The starting design was a 67-residue minibinder that lay with its first strand paired against a strand of the target, a diphosphoinositol-polyphosphate diphosphatase from flowering plants.

Target sequence: MVDYGVFRSGFPDSPNFPFLKTLGLRSIIYLCPEPYPEANMKFLNANGIRLFQFGIEGSKEPFVNIPEDLIRDALKLVLDARNRPLLIHCKRGKHRTGCLVGCLRKLQNWCLSTIFDEYLRYAADKARVADQRFMEQFDISSLKQLPSSFSYSNS

Starting binder sequence: MNFASIEFTDEPNTLRLHLLAAPAPGEDDAEARRALEALFERFRRRAEAAGIPVTLSEDDVRIARRQ

Computed backbone of the complex, before any changes:
């Protein structure tokens, strides 16, 4: 069975909940500082889905600031098989989500051109050089030393 | 770990599936593509069962290259 996964999306709304229920999610990684909406929280509670919130401020160039430590902490949760299946999202699923997913791909030994291609597919005309620079510069050495019980780069 | 991307489009109750994976060790690109296409179809059926149409694109299933 290969259906345990990591999903990404924009911000789920109530019309999305029937589909999300089918995914058997154990957790959501929410990358925004704003409180999770009440309707969404009720859906999570009703379905036994745990919320992990990492409050990364939305920003625009030139004032883009992505905290490397928050991304590293969130990535540790993604790598822990006990949290999967999981969904990663921010407000639009592009920038903050894209940075986290790109760093995951770096751990999976993807080349930077493929990592950037994936980022650009979602960010499109909103793509930011700062996000790509963040992914390029992200240090994965400490994450590669995690115990084998943490699943990464498996397919 | 398989990874799937789900995009909620501007249209209500519509989603777009993007699947991108690298081949497993010893798996060629054709094998990896067939496995990923099967996974895409499984998610598409889940969405349809939940009443949510899936928008399809030729680039929805892609094989990533490793370093």
């Amino acid at each position: 069975m290969v259906d345990y996964g990591v999903f990404r999306s924009g911000f789920p709304d109530s019309p999305n909940f029937p589909f999300l229920k089918t995914l058997g999610l154990r957790s959501i990684i929410y990358l925004c500082p704003e409180p999770y909406p009440e309707a969404n929280m009720k859906f999570l509670n009703a379905n036994g889905i745990r919320l992990f919130q990492f409050g990364i401020e939305g920003s625009k160039e030139p004032f883009v600031n992505i905290p490397e430590d928050l991304i590293r902490d969130a990535l540790k949760l993604v790598l822990d098989a006990r949290n999967r299946p999981l969904l990663i999202h921010c407000k639009r699923g592009k920038h903050r989500t894209g940075c986290l997913v790109g760093c995951l791909r770096k751990l999976q030994n993807w080349c930077l051109s493929t990592i950037f291609d994936e980022y650009l597919r979602y960010a499109a005309d909103k793509a930011r050089v700062a996000d790509q620079r963040f992914m390029e510069q992200f240090d994965i050495s400490s994450l590669k030393q995690l115990p084998s019980s943490f699943s990464y780069s498996n397919s | 770990m398989n990874f799937a991307s789900i995009e909620f489009t501007d249209e209500p109750n519509t989603l777009r599936l993007h699947l991108l994976a690298a081949p497993a060790p010893g798996e060629d690109d054709a094998e990896a593509r067939r496995a990923l296409e099967a996974l895409f179809e499984r998610f598409r059926r889940r969405a349809e069962a939940a009443g949510i149409p899936v928008t399809l694109s030729e680039d929805d299933v892609r094989i990533a290259r490793r370093q």

Binder A4 and I6 made backbone hydrogen bonds to target V6 and R8. Beside them, binder F3 rested among target V6, R8, V101, L104 and R105, while binder I6, L15, A47 and I52 gathered around target F19. The binder's second strand and tail reached a patch containing target W110, E118, R121 and Y122. All structures and changes in binding described here were computed, and none was confirmed by measurement.

As a result of F8T, L20F, A47E and R66W, predicted affinity fell sharply in the first mutant, and no reliable pose emerged. Binder F8 had covered target S9, G10, P12 and N16, which a small threonine could hardly span, and A47E put a charge where alanine had touched target F19. Either may have hurt, but the substitutions were not tested separately.

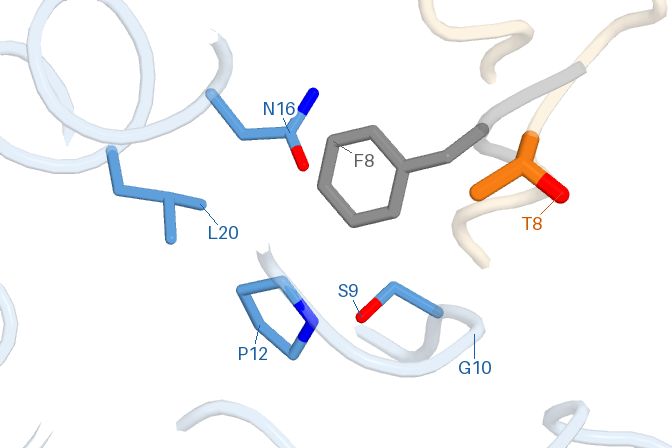
F8T, laid onto the earlier pose near target S9, G10, P12 and N16, with the old side chain gray, the new one orange and target residues blue. These views use one predicted model apiece and draw its polar contacts as dashes; the text follows the consensus of the predictions, so the two can differ.

The L15E mutant was predicted to bind about as strongly as the starting design, which was kept. Like the leucine, this second-strand glutamate lay against target F19, and it added a hydrogen bond to target N16. Contacts elsewhere were both gained and lost, suggesting an even trade.

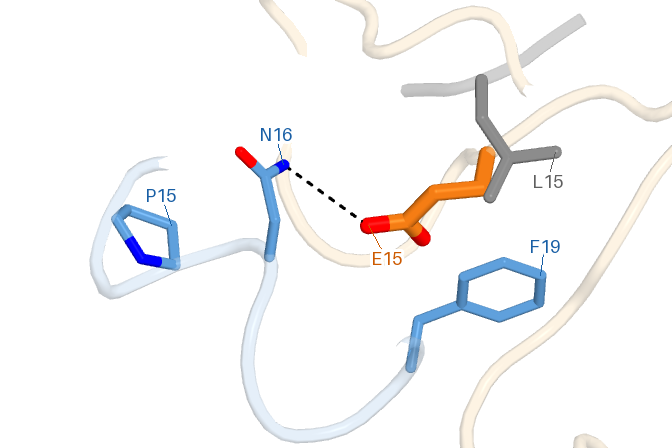
L15E beside target P15, N16 and F19.

With S5D, the target was expected to be held more weakly, and the model found no dependable pose. In the first strand, serine had touched target R8 and hydrogen-bonded to target Y122. Aspartate might seem a good partner for that arginine, but target E118 was also nearby, and the site may favor a small, neutral side chain.

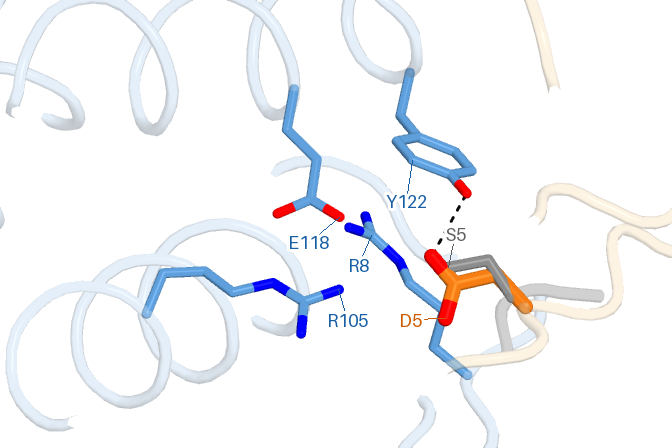
S5D among target R8, R105, E118 and Y122.

Next came F3I, A4N, N13K and A47L, and the computed verdict was a loss. The binder's placement became uncertain. A4N altered a residue that paired with the target's strand, and asparagine is generally a poor strand former, but blame could not be assigned to any one substitution.

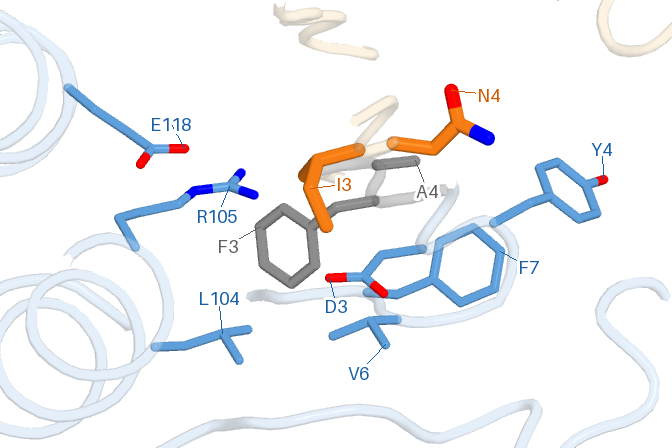
F3I and A4N near target Y4, V6, F7, L104 and R105.

Together, N2Q, L20Y, A24G and I52F raised predicted affinity, and this mutant became the best design so far. Binder L20 had touched target W110 and E118. Tyrosine kept both, reached target T114 and R121, and hydrogen-bonded to target D117, as suits a ring with a polar tip on a partly charged surface. Binder D60 and R62 also gained salt bridges to target R121 and D117, respectively. Binder F52 stayed on target F19, while Q2 and G24 made little or no contact. The tyrosine was a plausible contributor, though it was not isolated.

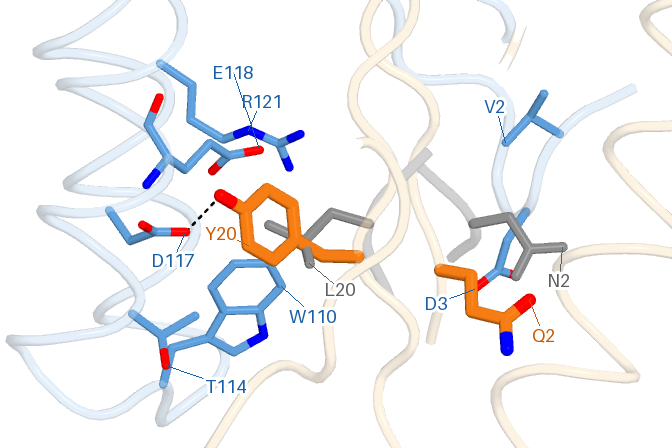
L20Y and N2Q, with target D3, W110, T114, D117, E118 and R121.

After F3Y, R46H, R62Y and I63W, predicted affinity dropped steeply, leaving no credible pose. R62Y removed the charge that had paired with target D117, and R46H replaced a helix residue that had hydrogen-bonded to the backbone of target T22. F3Y brought a hydroxyl toward target V6 and R105. Any of these could have contributed.

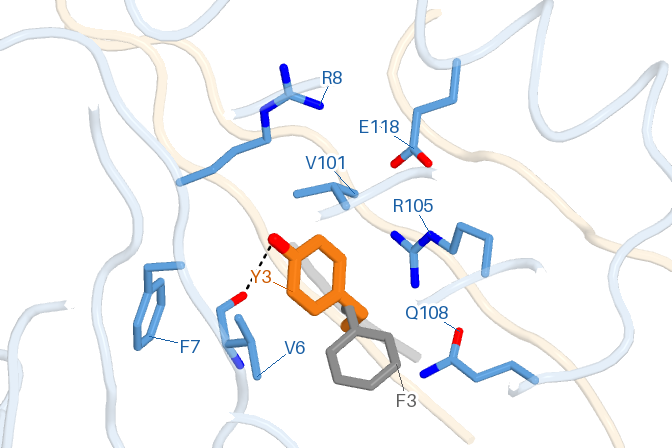
F3Y near target V6, R8, V101 and R105.

The F3W mutant was modelled as binding less strongly than the best design so far. Tryptophan retained the contacts with target V6 and R105 and added target Q108, so touching more of the target did not ensure a better result. The larger ring may have fitted this site less comfortably.

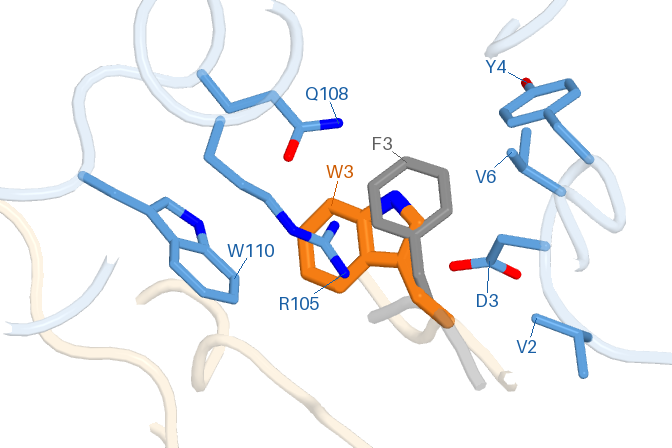
F3W beside target V6, R105 and Q108.

Had A35S been adopted, the predicted hold on the target would have weakened. No trustworthy pose was obtained, although this helix alanine had made no stable contact with the target. The contacts did not explain the result; serine's lower helix propensity was one possibility.

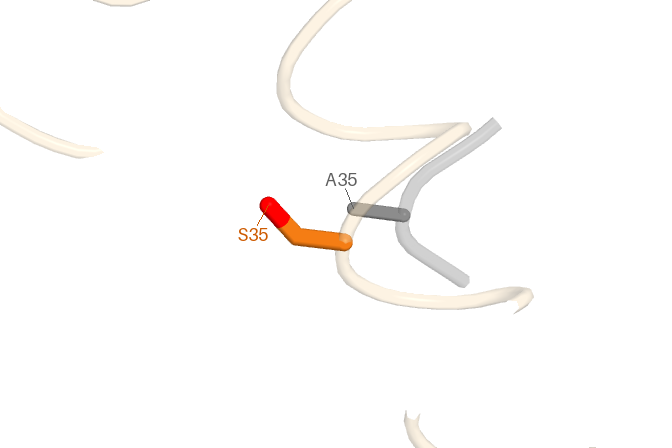
A35S, with no target residue close enough to be drawn.

For H18L with Y20K, the computed verdict was a heavy loss, without a settled pose. Both substitutions lay in the second strand. Leucine could not reproduce the histidine's hydrogen bond to target R121, and lysine lacked the ring that had rested on target W110. Its positive charge, though near target D117 and E118, evidently did not rescue the pair.

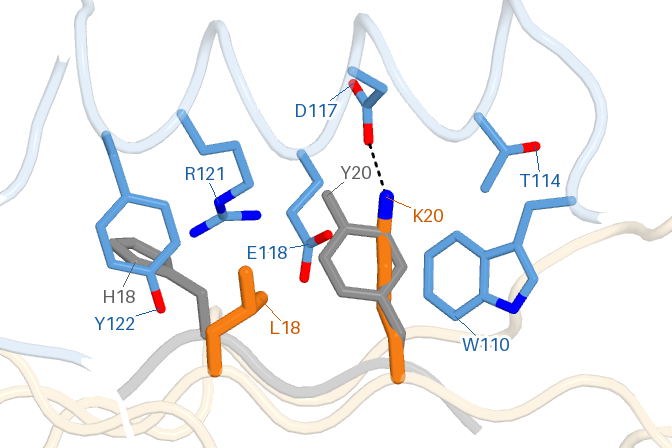
Y20K and H18L, with target W110, D117, E118, R121 and Y122.

F3I and A22I increased predicted affinity, and both were carried forward in the new best design so far. Where binder F3 had by then touched only target V6 and R105, isoleucine also reached R8 and L104. Binder I22 settled against target W110, which alanine had only grazed. Binder M1 gained a backbone hydrogen bond to target R105, while H18 lost its bond to target R121. Closer nonpolar packing may explain the gain. F3I had also appeared in a losing mutant, a reminder that a group's outcome does not judge each member.

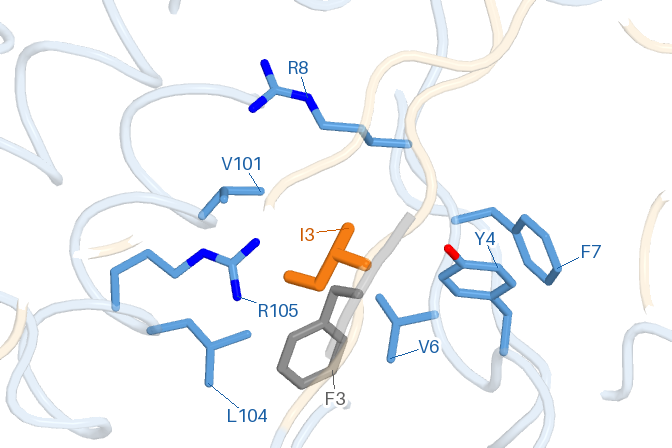
F3I among target V6, R8, V101, L104 and R105.

With D60W, R62K, I63N and R66L, predicted affinity decreased. Binder K62 preserved the salt bridge to target D117 and L66 met target C111, but W60 only leaned on target R121, where aspartate had made a backbone hydrogen bond. Binder Y20 lost its bond to target D117, and the tail's backbone bond to target C111 shifted from R65 to A64. The new packing apparently did not repay these disturbances.

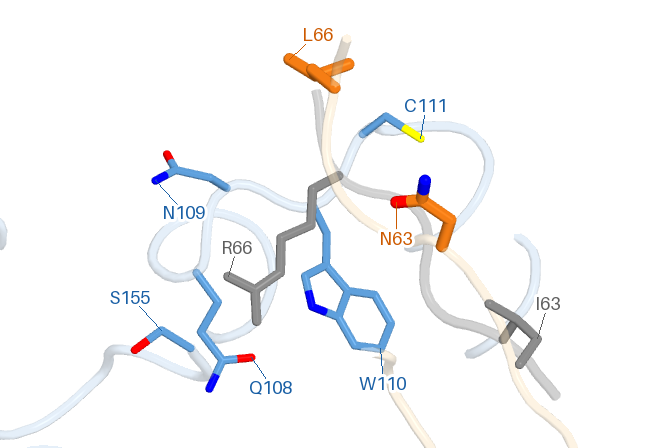
R66L and I63N, with target Q108, N109, W110 and C111.

The mutant carrying H18Q and A35L was predicted to bind far less strongly, and it could not be placed with confidence. Histidine had lain against target R121 and Y122, where a flat ring may fit better than a flexible amide. However, the helix substitution at position 35 could also have been responsible.

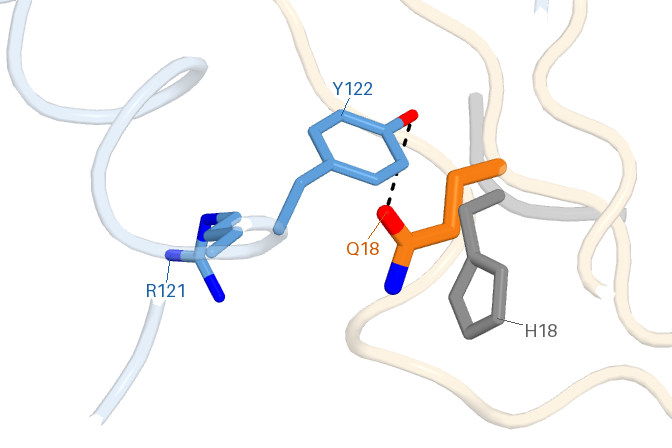
H18Q beside target R121 and Y122.

With I6V, Y20L, R62I and A64G, the target was expected to be held much more loosely. Binder V6 kept the strand pairing with target R8 but no longer reached target F19. Binder L20 touched only target Y122, giving up the tyrosine's hydrogen bonds, and I62 and G64 lost hold of target D117 and W110, respectively. Both patches were thus thinned at once, which probably explained the size of the drop.

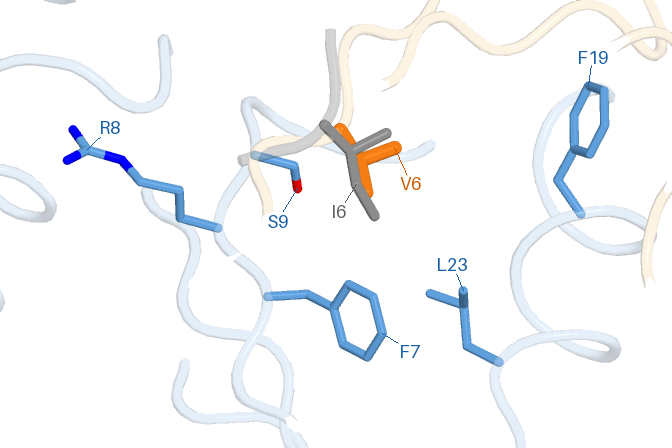
I6V near target F7, R8, F19 and L23.

M1H was evaluated alone, and the prediction was a loss. Methionine had rested on target V6 and made a backbone hydrogen bond to target R105; histidine instead made one to target Q108. Although binder H18 regained its bond to target R121, a flexible nonpolar side chain seemed to suit the terminus better.

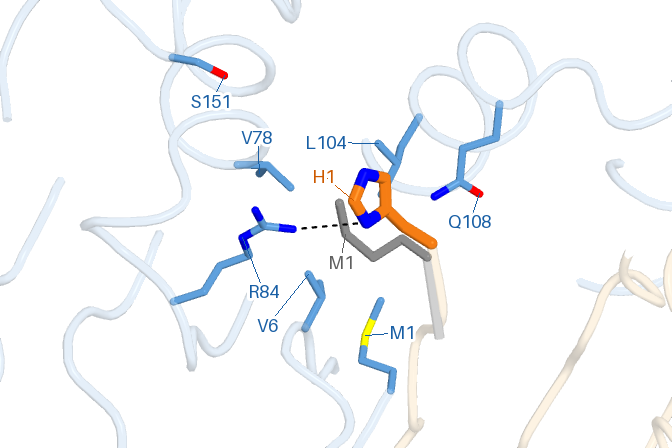
M1H among target V6, R84, L104 and Q108.

Combining A35V, R42I, R65Y and Q67L greatly lowered predicted affinity. The tail's R65 and Q67 had paired with the backbone of target C111 and N109. Now Y65 bonded to the backbone of target P15, on another part of the surface, and L67 had no lasting contact. Binder Y20 also lost its bond to target D117. This suggested a changed pose, for which a new contact between binder V35 and target V2 did not compensate.

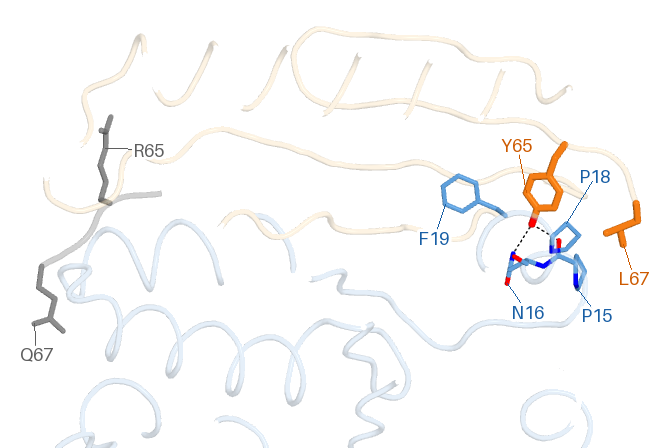
R65Y and Q67L, with the old binder laid onto the new pose near target P15, N16, P18 and F19.

As a result of L19V, predicted affinity rose substantially, and the substitution was kept. Valine retained the backbone hydrogen bond to target R121 and gave up leucine's contact with target Y4, so its own contacts did not explain the gain. Being branched at the beta carbon, it may have steadied the second strand, or its smaller size may have let neighboring residues settle.

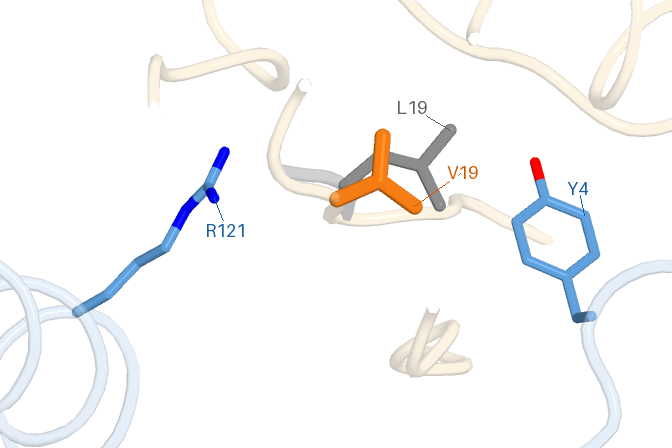
L19V with target Y4 and R121.

This mutant was the best design overall, with a confidently modelled interface and far stronger predicted binding than the start. It carried N2Q, F3I, L19V, L20Y, A22I, A24G and I52F.

Final binder sequence: MQIASIEFTDEPNTLRLHVYAIPGPGEDDAEARRALEALFERFRRRAEAAGFPVTLSEDDVRIARRQ

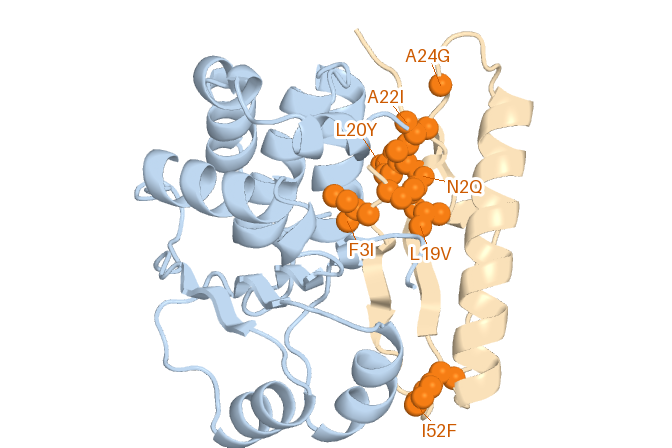
The final complex, with the target pale blue, the binder pale orange and side chains that differ from the start as orange spheres.

The predictions favored a binder whose first strand paired with target V6 and R8 through A4 and I6, with methionine at position 1, isoleucine at 3 and a small, neutral serine at 5. Target F19 was surrounded by nonpolar binder residues I6, F8, L15, F43 and F52, although position 15 tolerated glutamate. On the other patch, the favored designs placed binder H18 against target Y122, Y20 and I22 against target W110, and Y20 and R62 in polar contact with target D117, while the tail paired with the backbone of target N109 and C111. Valine at binder position 19 gave the clearest gain from a single substitution; support for the other retained substitutions came only from groups.

The predictions argued against histidine at binder position 1, tryptophan at 3, aspartate at 5 and serine at 35. With less certainty, since these changes came in combinations, they also disfavored removing the rings at 8, 18 and 20, removing the positive charge at 62, or reworking the tail.